The target was a protein annotated as the molecular chaperone Hsp90 from an unclassified Chloroflexota bacterium, possibly just one domain of it.

Target sequence: MIRQMLYSGPSRAVLHEAYAKMGRIDEHAPIRTRSEIDIDAPIERVWEQLIDLPAWPTIDPSFRRVRLGASLAVDAHFSFVLNNFPIRARIAVFEPGRELTWTGVSLWFKAVDQHRLEPGIGGGTHYTVAESLAGILAPLFINSAQLKAQHDRWQAAFKRIVENSG

The binder was a nanobody, starting from: QVQLVESGGGLVQAGGSLRLSCTASGYTRTPLLMAWYRQAPGKERELVAAISLGGNTYYADSVKGRFTISRDNTKNTVSLQMDSLKPEDTAVYYCNANFADLERNRNLDFWGQGTQVTVSS

A model of the two together, with the target as the first chain:
């Protein structure tokens, strides 16, 4: 119990290089989530929507002020605001049609955000989001249930947009 | 410049009570997090209690049930009511306030100078 409140996790560099790039979240983080949804659309369509980060605020207005550099690639930086918290992100995995993963920093909080796609039933797509979130006293600000609810809302809104575009 | 001013420390007999208070001034925003730390001689500084802007609290196991943290957001004041004091609570107590700088995506972390609490047996 005390260790969860005082857990700060690996350094940003270690989280990025040894966890996110290696396909892992921080399994010791006090805040951890996994959400998934089936989308009735081909993987290439789902991928195109997923990597269109500037469009995320139009899908879910909890996202604001998405700013990209010139290209999406491993170690590229981007930033956005989520529920009034600014986030600086660095891409750890960029595998077209399969995975977009980044490490994010907001204030003293650090996260791994994994977005994975795999083939679903009937030519559709199975979309999984996993996150670990750590920082001293982070559980005073958010818990796993709240974070999961946010991811579930995101995935539902994302599914609607992707399926309606054809 | 943010300044944190602690008050309420002193000498008390075991079983007694003290109330620490800390006011943050020189900044117009309400702190995201306010906390009390303590440091006894020869020991590392430890977190005693914390309270978020939303009112959620944390207490170290060693003080749970005996100490109560509270805050007044209109005055940027945090208080620590310390009851059933023990000699082991003897330490310098430090007020800590954390403000969010959302434009720079960083927290601004400020510390008071500390107030001595001494509990005699």
């Amino acid at each position: 119990m005390i260790r969860q409140m005082l857990y700060s996790g690996p350094s940003r560099a270690v989280l990025h290089e040894a966890y996110a790039k290696m396909g892992r979240i921080d399994e010791h983080a006090p805040i951890r989530t996994r959400s998934e949804i089936d989308i009735d659309a081909p993987i290439e369509r789902v991928w195109e929507q997923l990597i269109d980060l500037p469009a995320w605020p139009t899908i879910d207005p909890s996202f604001r002020r998405v700013r990209l550099g010139a290209s999406l690639a491993v170690d590229a930086h981007f930033s956005f605001v989520l529920n009034n918290f600014p986030i600086r992100a660095r891409i750890a995995v960029f595998e077209p049609g399969r995975e977009l993963t980044w490490t994010g920093v907001s204030l003293w909080f650090k996260a791994v955000d994994q977005h994975r796609l795999e083939p679903g039933i009937g030519g559709g797509t199975h979309y999984t989001v996993a996150e670990s979130l750590a920082g001293i006293l982070a559980p005073l600000f958010i818990n796993s249930a709240q974070l999961k609810a946010q991811h579930d809302r995101w995935q539902a809104a994302f599914k609607r947009i992707v399926e309606n575009s054809g | 410049q943010v300044q944190l001013v602690e008050s309420g420390g002193g000498l008390v007999q075991a079983g007694g009570s003290l109330r620490l208070s800390c006011t943050a001034s020189g900044y117009t925003r309400t702190p995201l997090l306010m906390a009390w730390y303590r440091q006894a001689p020869g020991k590392e500084r430890e977190l005693v209690a914390a309270i978020s802007l939303g009112g959620n609290t944390y207490y170290a196991d060693s003080v749970k049930g005996r100490f109560t943290i509270s805050r007044d957001n209109t005055k940027n004041t945090v208080s620590l009511q310390m009851d059933s004091l023990k000699p082991e609570d003897t330490a310098v107590y430090y007020c800590n306030a954390n403000f969010a700088d959302l434009e720079r995506n960083r927290n601004l972390d400020f510390w008071g100078q500390g107030t001595q609490v001494t509990v005699s047996s």

The site was largely hydrophobic. It included the target's helical Ile2, Met5, Leu140 and Phe141, loop residues Leu107, Trp108 and Leu137, and strand residues Pro86, Arg88 and Val105. Both chains are numbered sequentially, without an antibody scheme, and all substitutions are in the binder. Structures and outcomes were computed, so every verdict on binding is a prediction from a modeled interface.

## Trial 1: N105S

N105S came out behind the starting design in the prediction. In CDR3, the Asn105 side chain had hydrogen-bonded to the backbone of target Pro86, Val105 and Leu107, while its own backbone bonded to target Arg88. Serine lost these bonds, and binder Ala100 and Asn107 lost their packing too. The shorter side chain probably could not anchor the loop as the amide had.

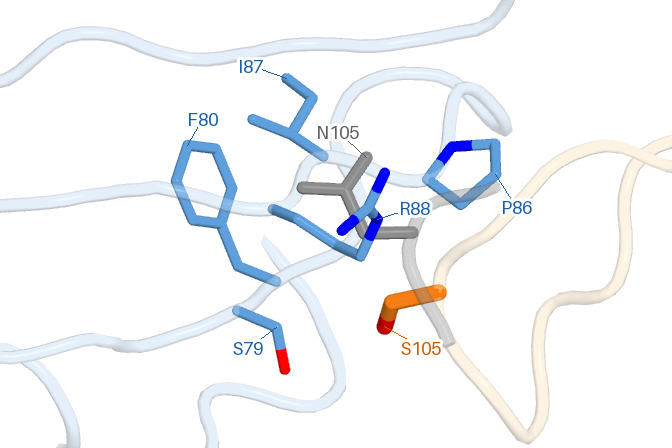
N105S near target Ser79, Pro86 and Arg88, with the old binder overlaid on the new pose (old side chain gray, new orange, target blue). Each close-up shows one of several predicted models, with close polar atoms joined by dashes; the text goes by what most predictions agree on, which may be fewer bonds.

## Trial 2: Y58V, N105I

Y58V with N105I was predicted to be very harmful. In CDR2, Val58 kept target Met5 and Leu140 but lost tyrosine's contact with Leu137. Ile105 retained the backbone bond to target Arg88, but its side chain cannot hydrogen-bond and lay against a patch including Arg65, Phe80 and Val81. The pose shifted, and binder Asn98 and Asn107 left target Trp108. The new packing apparently did not cover the losses.

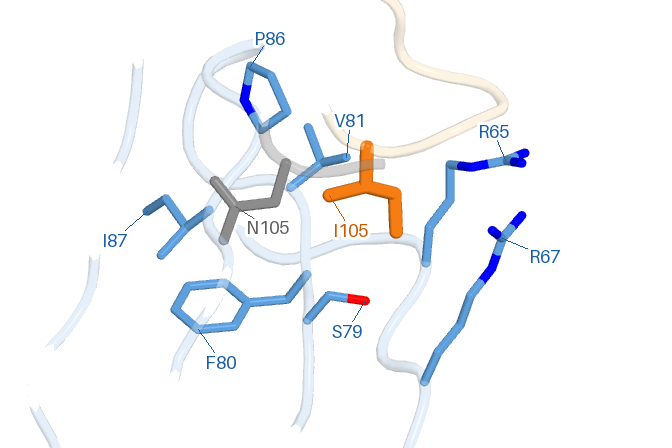
N105I near target Arg65, Phe80, Val81 and Pro86, with the old binder overlaid on the new pose.

## Trial 3: S52G, Y58M, N105L

The prediction put S52G, Y58M and N105L far behind the starting design. The variant could not be placed reliably, so its contacts are unknown. It gave up the CDR2 serine that met target Phe141, the ring at 58 and the amide at 105. Leucine resembles asparagine in shape but lacks its polar groups, which may have contributed.

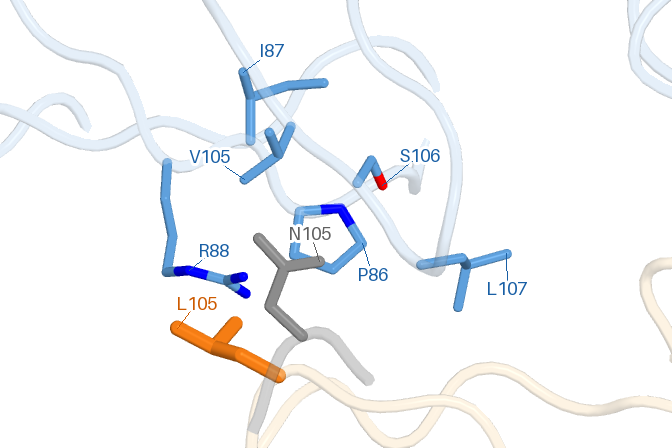
N105L with target Pro86, Arg88, Val105 and Leu107.

## Trial 4: A50R, L102V, N105R

A50R, L102V and N105R together were predicted to be strongly harmful, and the binding geometry was uncertain. Ala50 in CDR2 had only grazed target Leu137 and Leu140, unpromising neighbors for a long, charged arginine. In CDR3, valine shortened the side chain resting on target Pro86, and the anchoring asparagine was gone. Any of these could have mattered.

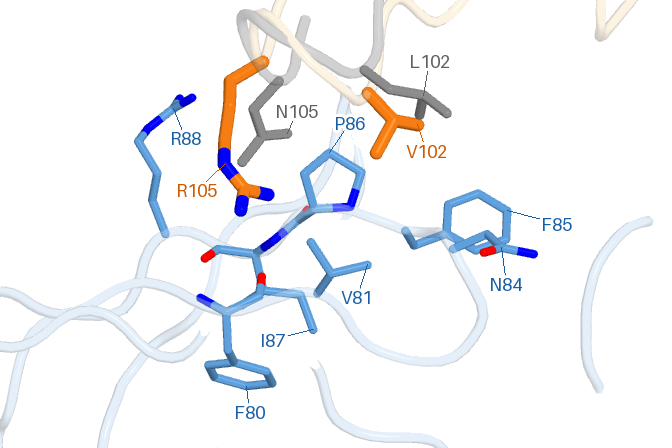
N105R and L102V overlaid on the earlier pose, near target Phe85, Pro86 and Arg88.

## Trial 5: T30N, N56G, E103R

The combination of T30N, N56G and E103R came out behind in the prediction. Position 30 in CDR1 made no lasting contact either way, and Arg103 in CDR3 only brushed target Arg65. The clearest loss was in CDR2, where Asn56 had packed against target Leu140 and bonded to its backbone, and glycine did neither. Binder Asn105 also lost its bond to target Pro86, although binder Leu102 gained one to Arg65.

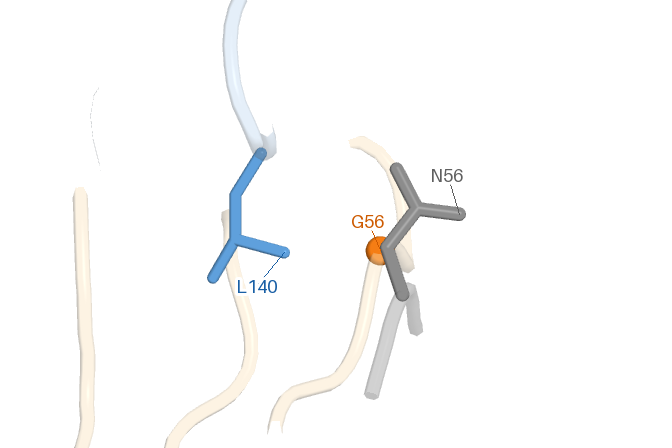
N56G beside target Leu140.

## Trial 6: N105W, R106Y

Pairing N105W with R106Y was predicted to be very harmful. Trp105 lay against target Val81, Pro86 and Arg88 and kept the backbone bond to Arg88, but asparagine's side-chain bonds vanished. Next to it in CDR3, Tyr106 found no steady partner, where arginine had skimmed target Leu107. Bulk seemed a poor replacement for well-placed hydrogen bonds.

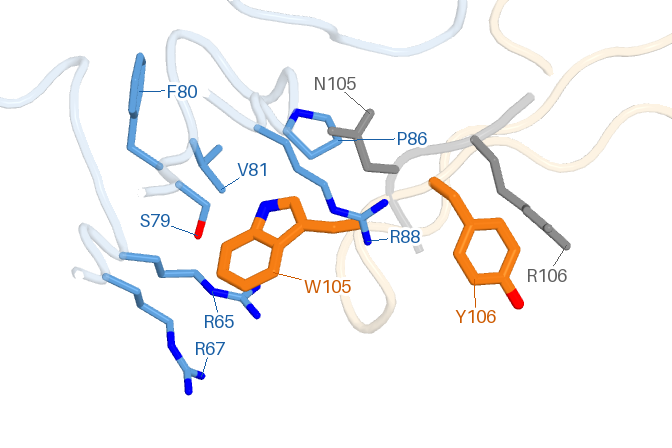
N105W and R106Y near target Val81, Pro86 and Arg88.

## Trial 7: A100G, N107F

In the prediction, A100G with N107F fell behind the starting design, still the running best. Both positions are in CDR3. Glycine gave up most of alanine's contact with target Leu107, while phenylalanine met target Trp108 as asparagine had. The larger ring found no additional partner, but neither substitution can be blamed individually.

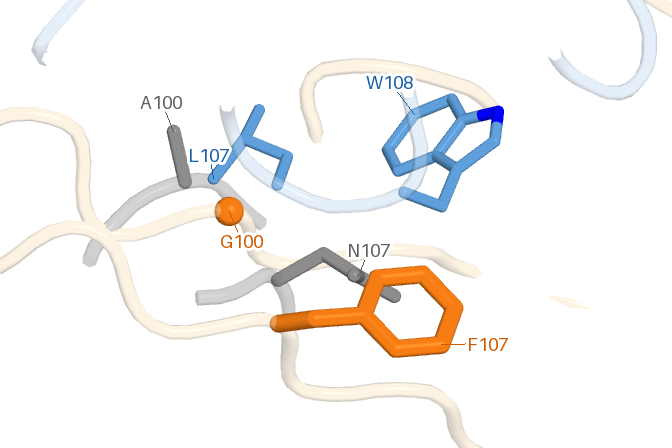
N107F and A100G beside target Leu107 and Trp108.

## Trial 8: Y58F, A100G

Y58F with A100G came out ahead in the prediction and became the running best. Tyr58 had touched target Met5, Leu137 and Leu140, whereas Phe58 settled against Ile2 and Met5. Binder Ala50 picked up target Leu137, and binder Asn105 added Ser106. Dropping the hydroxyl plausibly suited this nonpolar helix. Gly100 again made little contact, and its share of the gain is unknown.

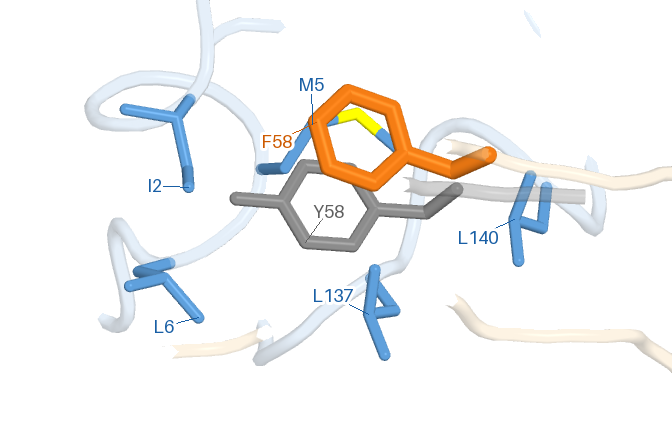
Y58F among target Ile2, Met5, Leu137 and Leu140.

## Trial 9: N56G, N107V

N56G plus N107V was predicted to be harmful. Val107 packed against target Leu107 as well as Trp108, but Gly56 again forfeited the bond to target Leu140. In CDR1, Leu32 lost target Trp108 and Phe141, and Leu33 lost Trp108. Both variants containing N56G had fallen behind, suggesting that Asn56 helped seat the binder, though it was never changed alone.

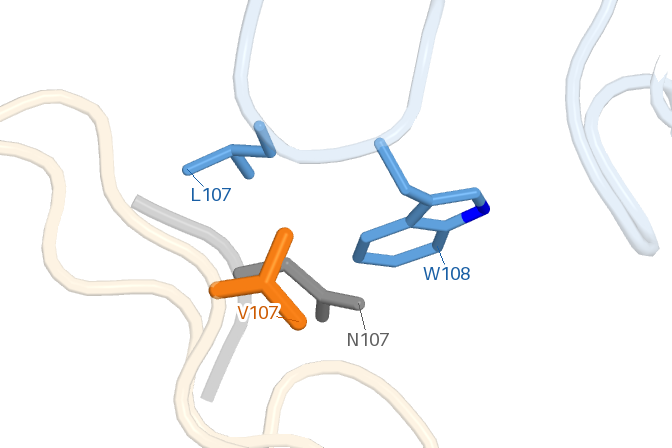
N107V beside target Leu107 and Trp108.

## Trial 10: L102F

L102F was predicted to be helpful and was carried forward. In the running best, this CDR3 leucine had rested on target Pro86 and Leu107. Phenylalanine kept both and reached Phe85. A broad ring probably covered this aromatic and proline surface better, outweighing the contacts lost between binder Leu33 and target Trp108 and between binder Asn105 and target Ser106.

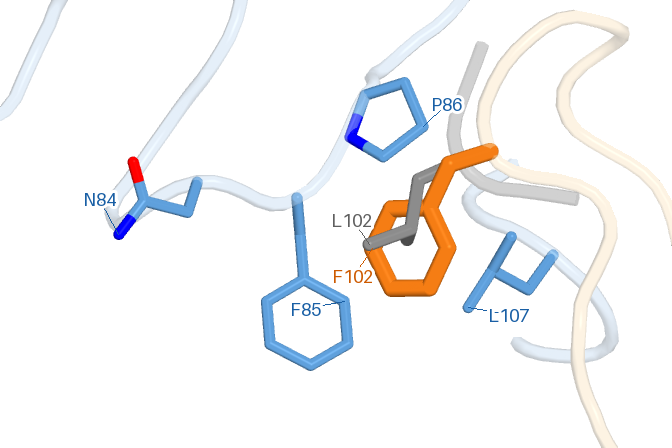
L102F with target Asn84, Phe85, Pro86 and Leu107.

## Trial 11: T57W, N98R, N107V

With T57W, N98R and N107V, the design came out ahead in the prediction, and all were kept in the running best. Trp57 in CDR2 only grazed target Leu140, as threonine had. Arg98 and Val107 in CDR3 met target Trp108, like the asparagines they replaced. Binder Leu33 regained Trp108, while Phe58 lost target Leu140. Arginine can stack on an indole and valine offers it a nonpolar surface, but such similar contacts do not reveal which substitution helped.

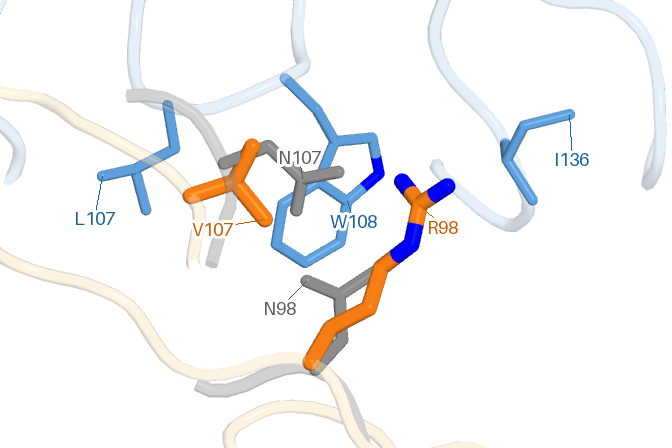
N107V and N98R near target Leu107, Trp108 and Ile136.

## Trial 12: L33R, N105G

L33R with N105G landed far behind the running best in the prediction, with no trustworthy placement. Leu33 in CDR1 had nestled among target Trp108, Leu137 and Phe141, where burying a charge would probably be costly. Glycine also removed the anchoring side chain at 105, so both substitutions were suspect.

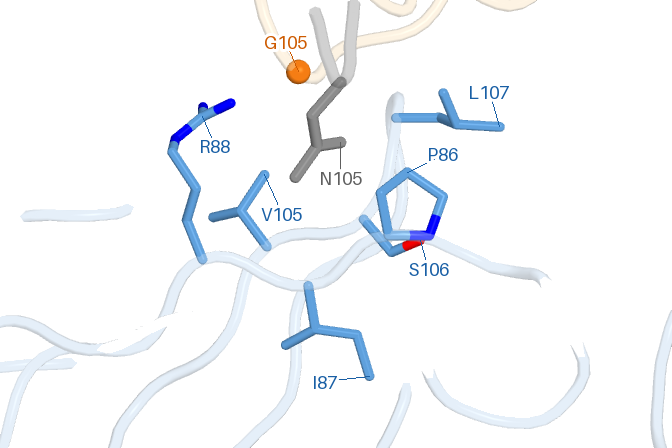
N105G overlaid on the earlier pose, near target Pro86, Arg88, Val105 and Leu107.

## Trial 13: R98Y, D101M

R98Y and D101M were together predicted to be highly harmful, again leaving the pose unresolved. In CDR3, Arg98 had lain against target Trp108, while Asp101 had hardly touched target Leu107. A rigid ring might have fitted poorly, or the aspartate might have supported the loop's shape, but there were no reliable contacts to tell.

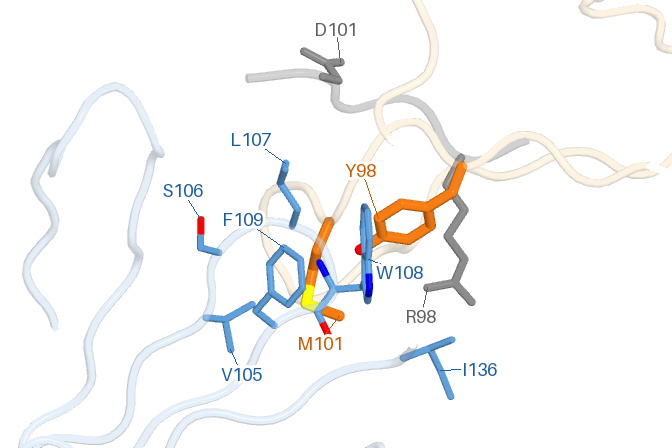
R98Y and D101M overlaid on the earlier pose, near target Leu107, Trp108 and Ile136.

## Trial 14: G100W

G100W alone came out far behind in the prediction. Tryptophan packed against target Leu107, which glycine had only skimmed, but binder Phe102 lost target Phe85, Pro86 and Leu107. The indole probably crowded CDR3 and displaced a more valuable ring. Alanine and glycine had both left room for residue 102 to pack.

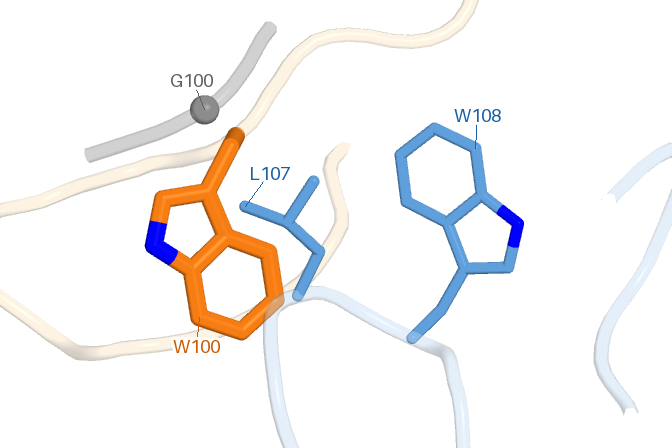
G100W beside target Leu107 and Trp108.

## Trial 15: F58V, R98Q, F102L

The set F58V, R98Q and F102L was predicted to be very harmful. Val58 exchanged target Met1 for Leu140, Gln98 scarcely reached target Trp108, and Leu102 lost target Asn84 and Phe85. Binder Leu33 also left Trp108. Smaller side chains seemed to thin the packing across the site, consistent with the earlier predicted gain from L102F.

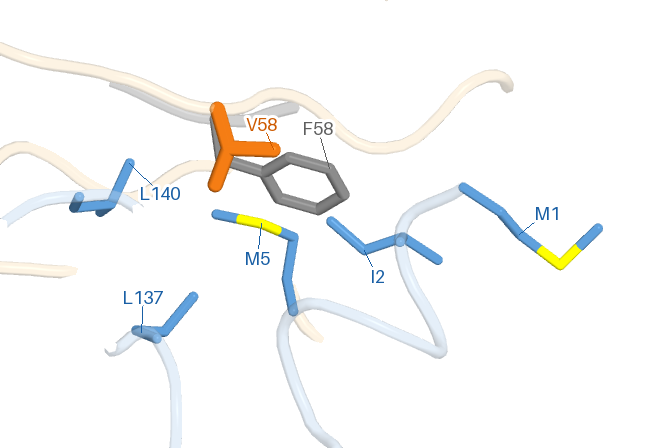
F58V among target Met1, Ile2, Met5, Leu137 and Leu140.

## Trial 16: L32F, F58Y, R104K

The prediction placed L32F, F58Y and R104K far behind the running best. Phe32 in CDR1 added target Phe85 and Leu107, and Lys104 in CDR3 gained a backbone bond to target Arg88. Tyr58 moved off target Met1 and Ile2 toward Leu6, Leu137 and Leu140. Meanwhile, binder Leu33 lost target Trp108 and Ala50 lost Leu137. Those losses may have mattered, but with so much new packing the contacts do not explain the size of the drop.

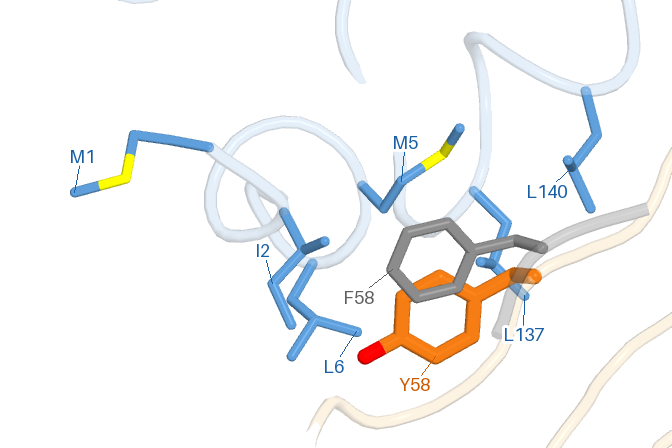
F58Y among target Met1, Ile2, Met5, Leu6, Leu137 and Leu140.

## Trial 17: S52T, E103R, R106E

S52T, E103R and R106E were predicted to be harmless, about level with the running best, and were not kept. Thr52 added target Leu140 to serine's contact with Phe141. The CDR3 charge reversals were peripheral: position 103 had no steady partner and 106 only brushed target Leu107, which may explain the tolerance.

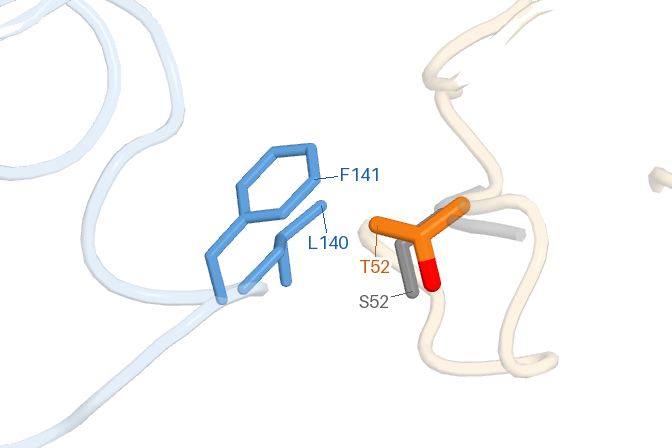
S52T beside target Leu140 and Phe141.

## The resulting design

The best design overall came from trial 11 and carried T57W, Y58F, N98R, A100G, L102F and N107V. It came out far ahead of the start in the prediction, with a confidently modeled interface.

Final sequence: QVQLVESGGGLVQAGGSLRLSCTASGYTRTPLLMAWYRQAPGKERELVAAISLGGNWFYADSVKGRFTISRDNTKNTVSLQMDSLKPEDTAVYYCNARFGDFERNRVLDFWGQGTQVTVSS

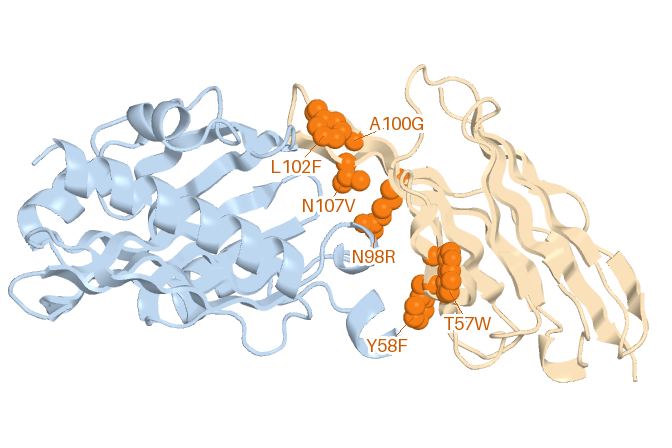
The final complex, with the target pale blue, the binder pale orange and the side chains that differ from the start as orange spheres.

## What this target wants

The predictions favored nonpolar packing held in place by asparagine hydrogen bonds to the target's backbone. Binder Asn105 had the strongest support, bonding to target Pro86, Val105 and Leu107. Every variant replacing it fell behind, including serine alone. Binder Asn56 appeared to play a similar role at target Leu140.

For packing, the clearest preference was phenylalanine at binder 102, over target Phe85, Pro86 and Leu107. Phenylalanine at 58 against the target's N-terminal helix, and Arg98 and Val107 against target Trp108, were favored only within combinations. Binder Leu32 and Leu33 covered target Trp108 and Phe141, with small residues at 50 and 52 beside target Leu137 and Phe141.

The predictions argued against bulk at binder 100 and, less directly, against arginine at 33 or 50 and smaller side chains at 58 and 98. Extra contacts were not favored when they came at the expense of the anchoring hydrogen bonds or the ring at 102.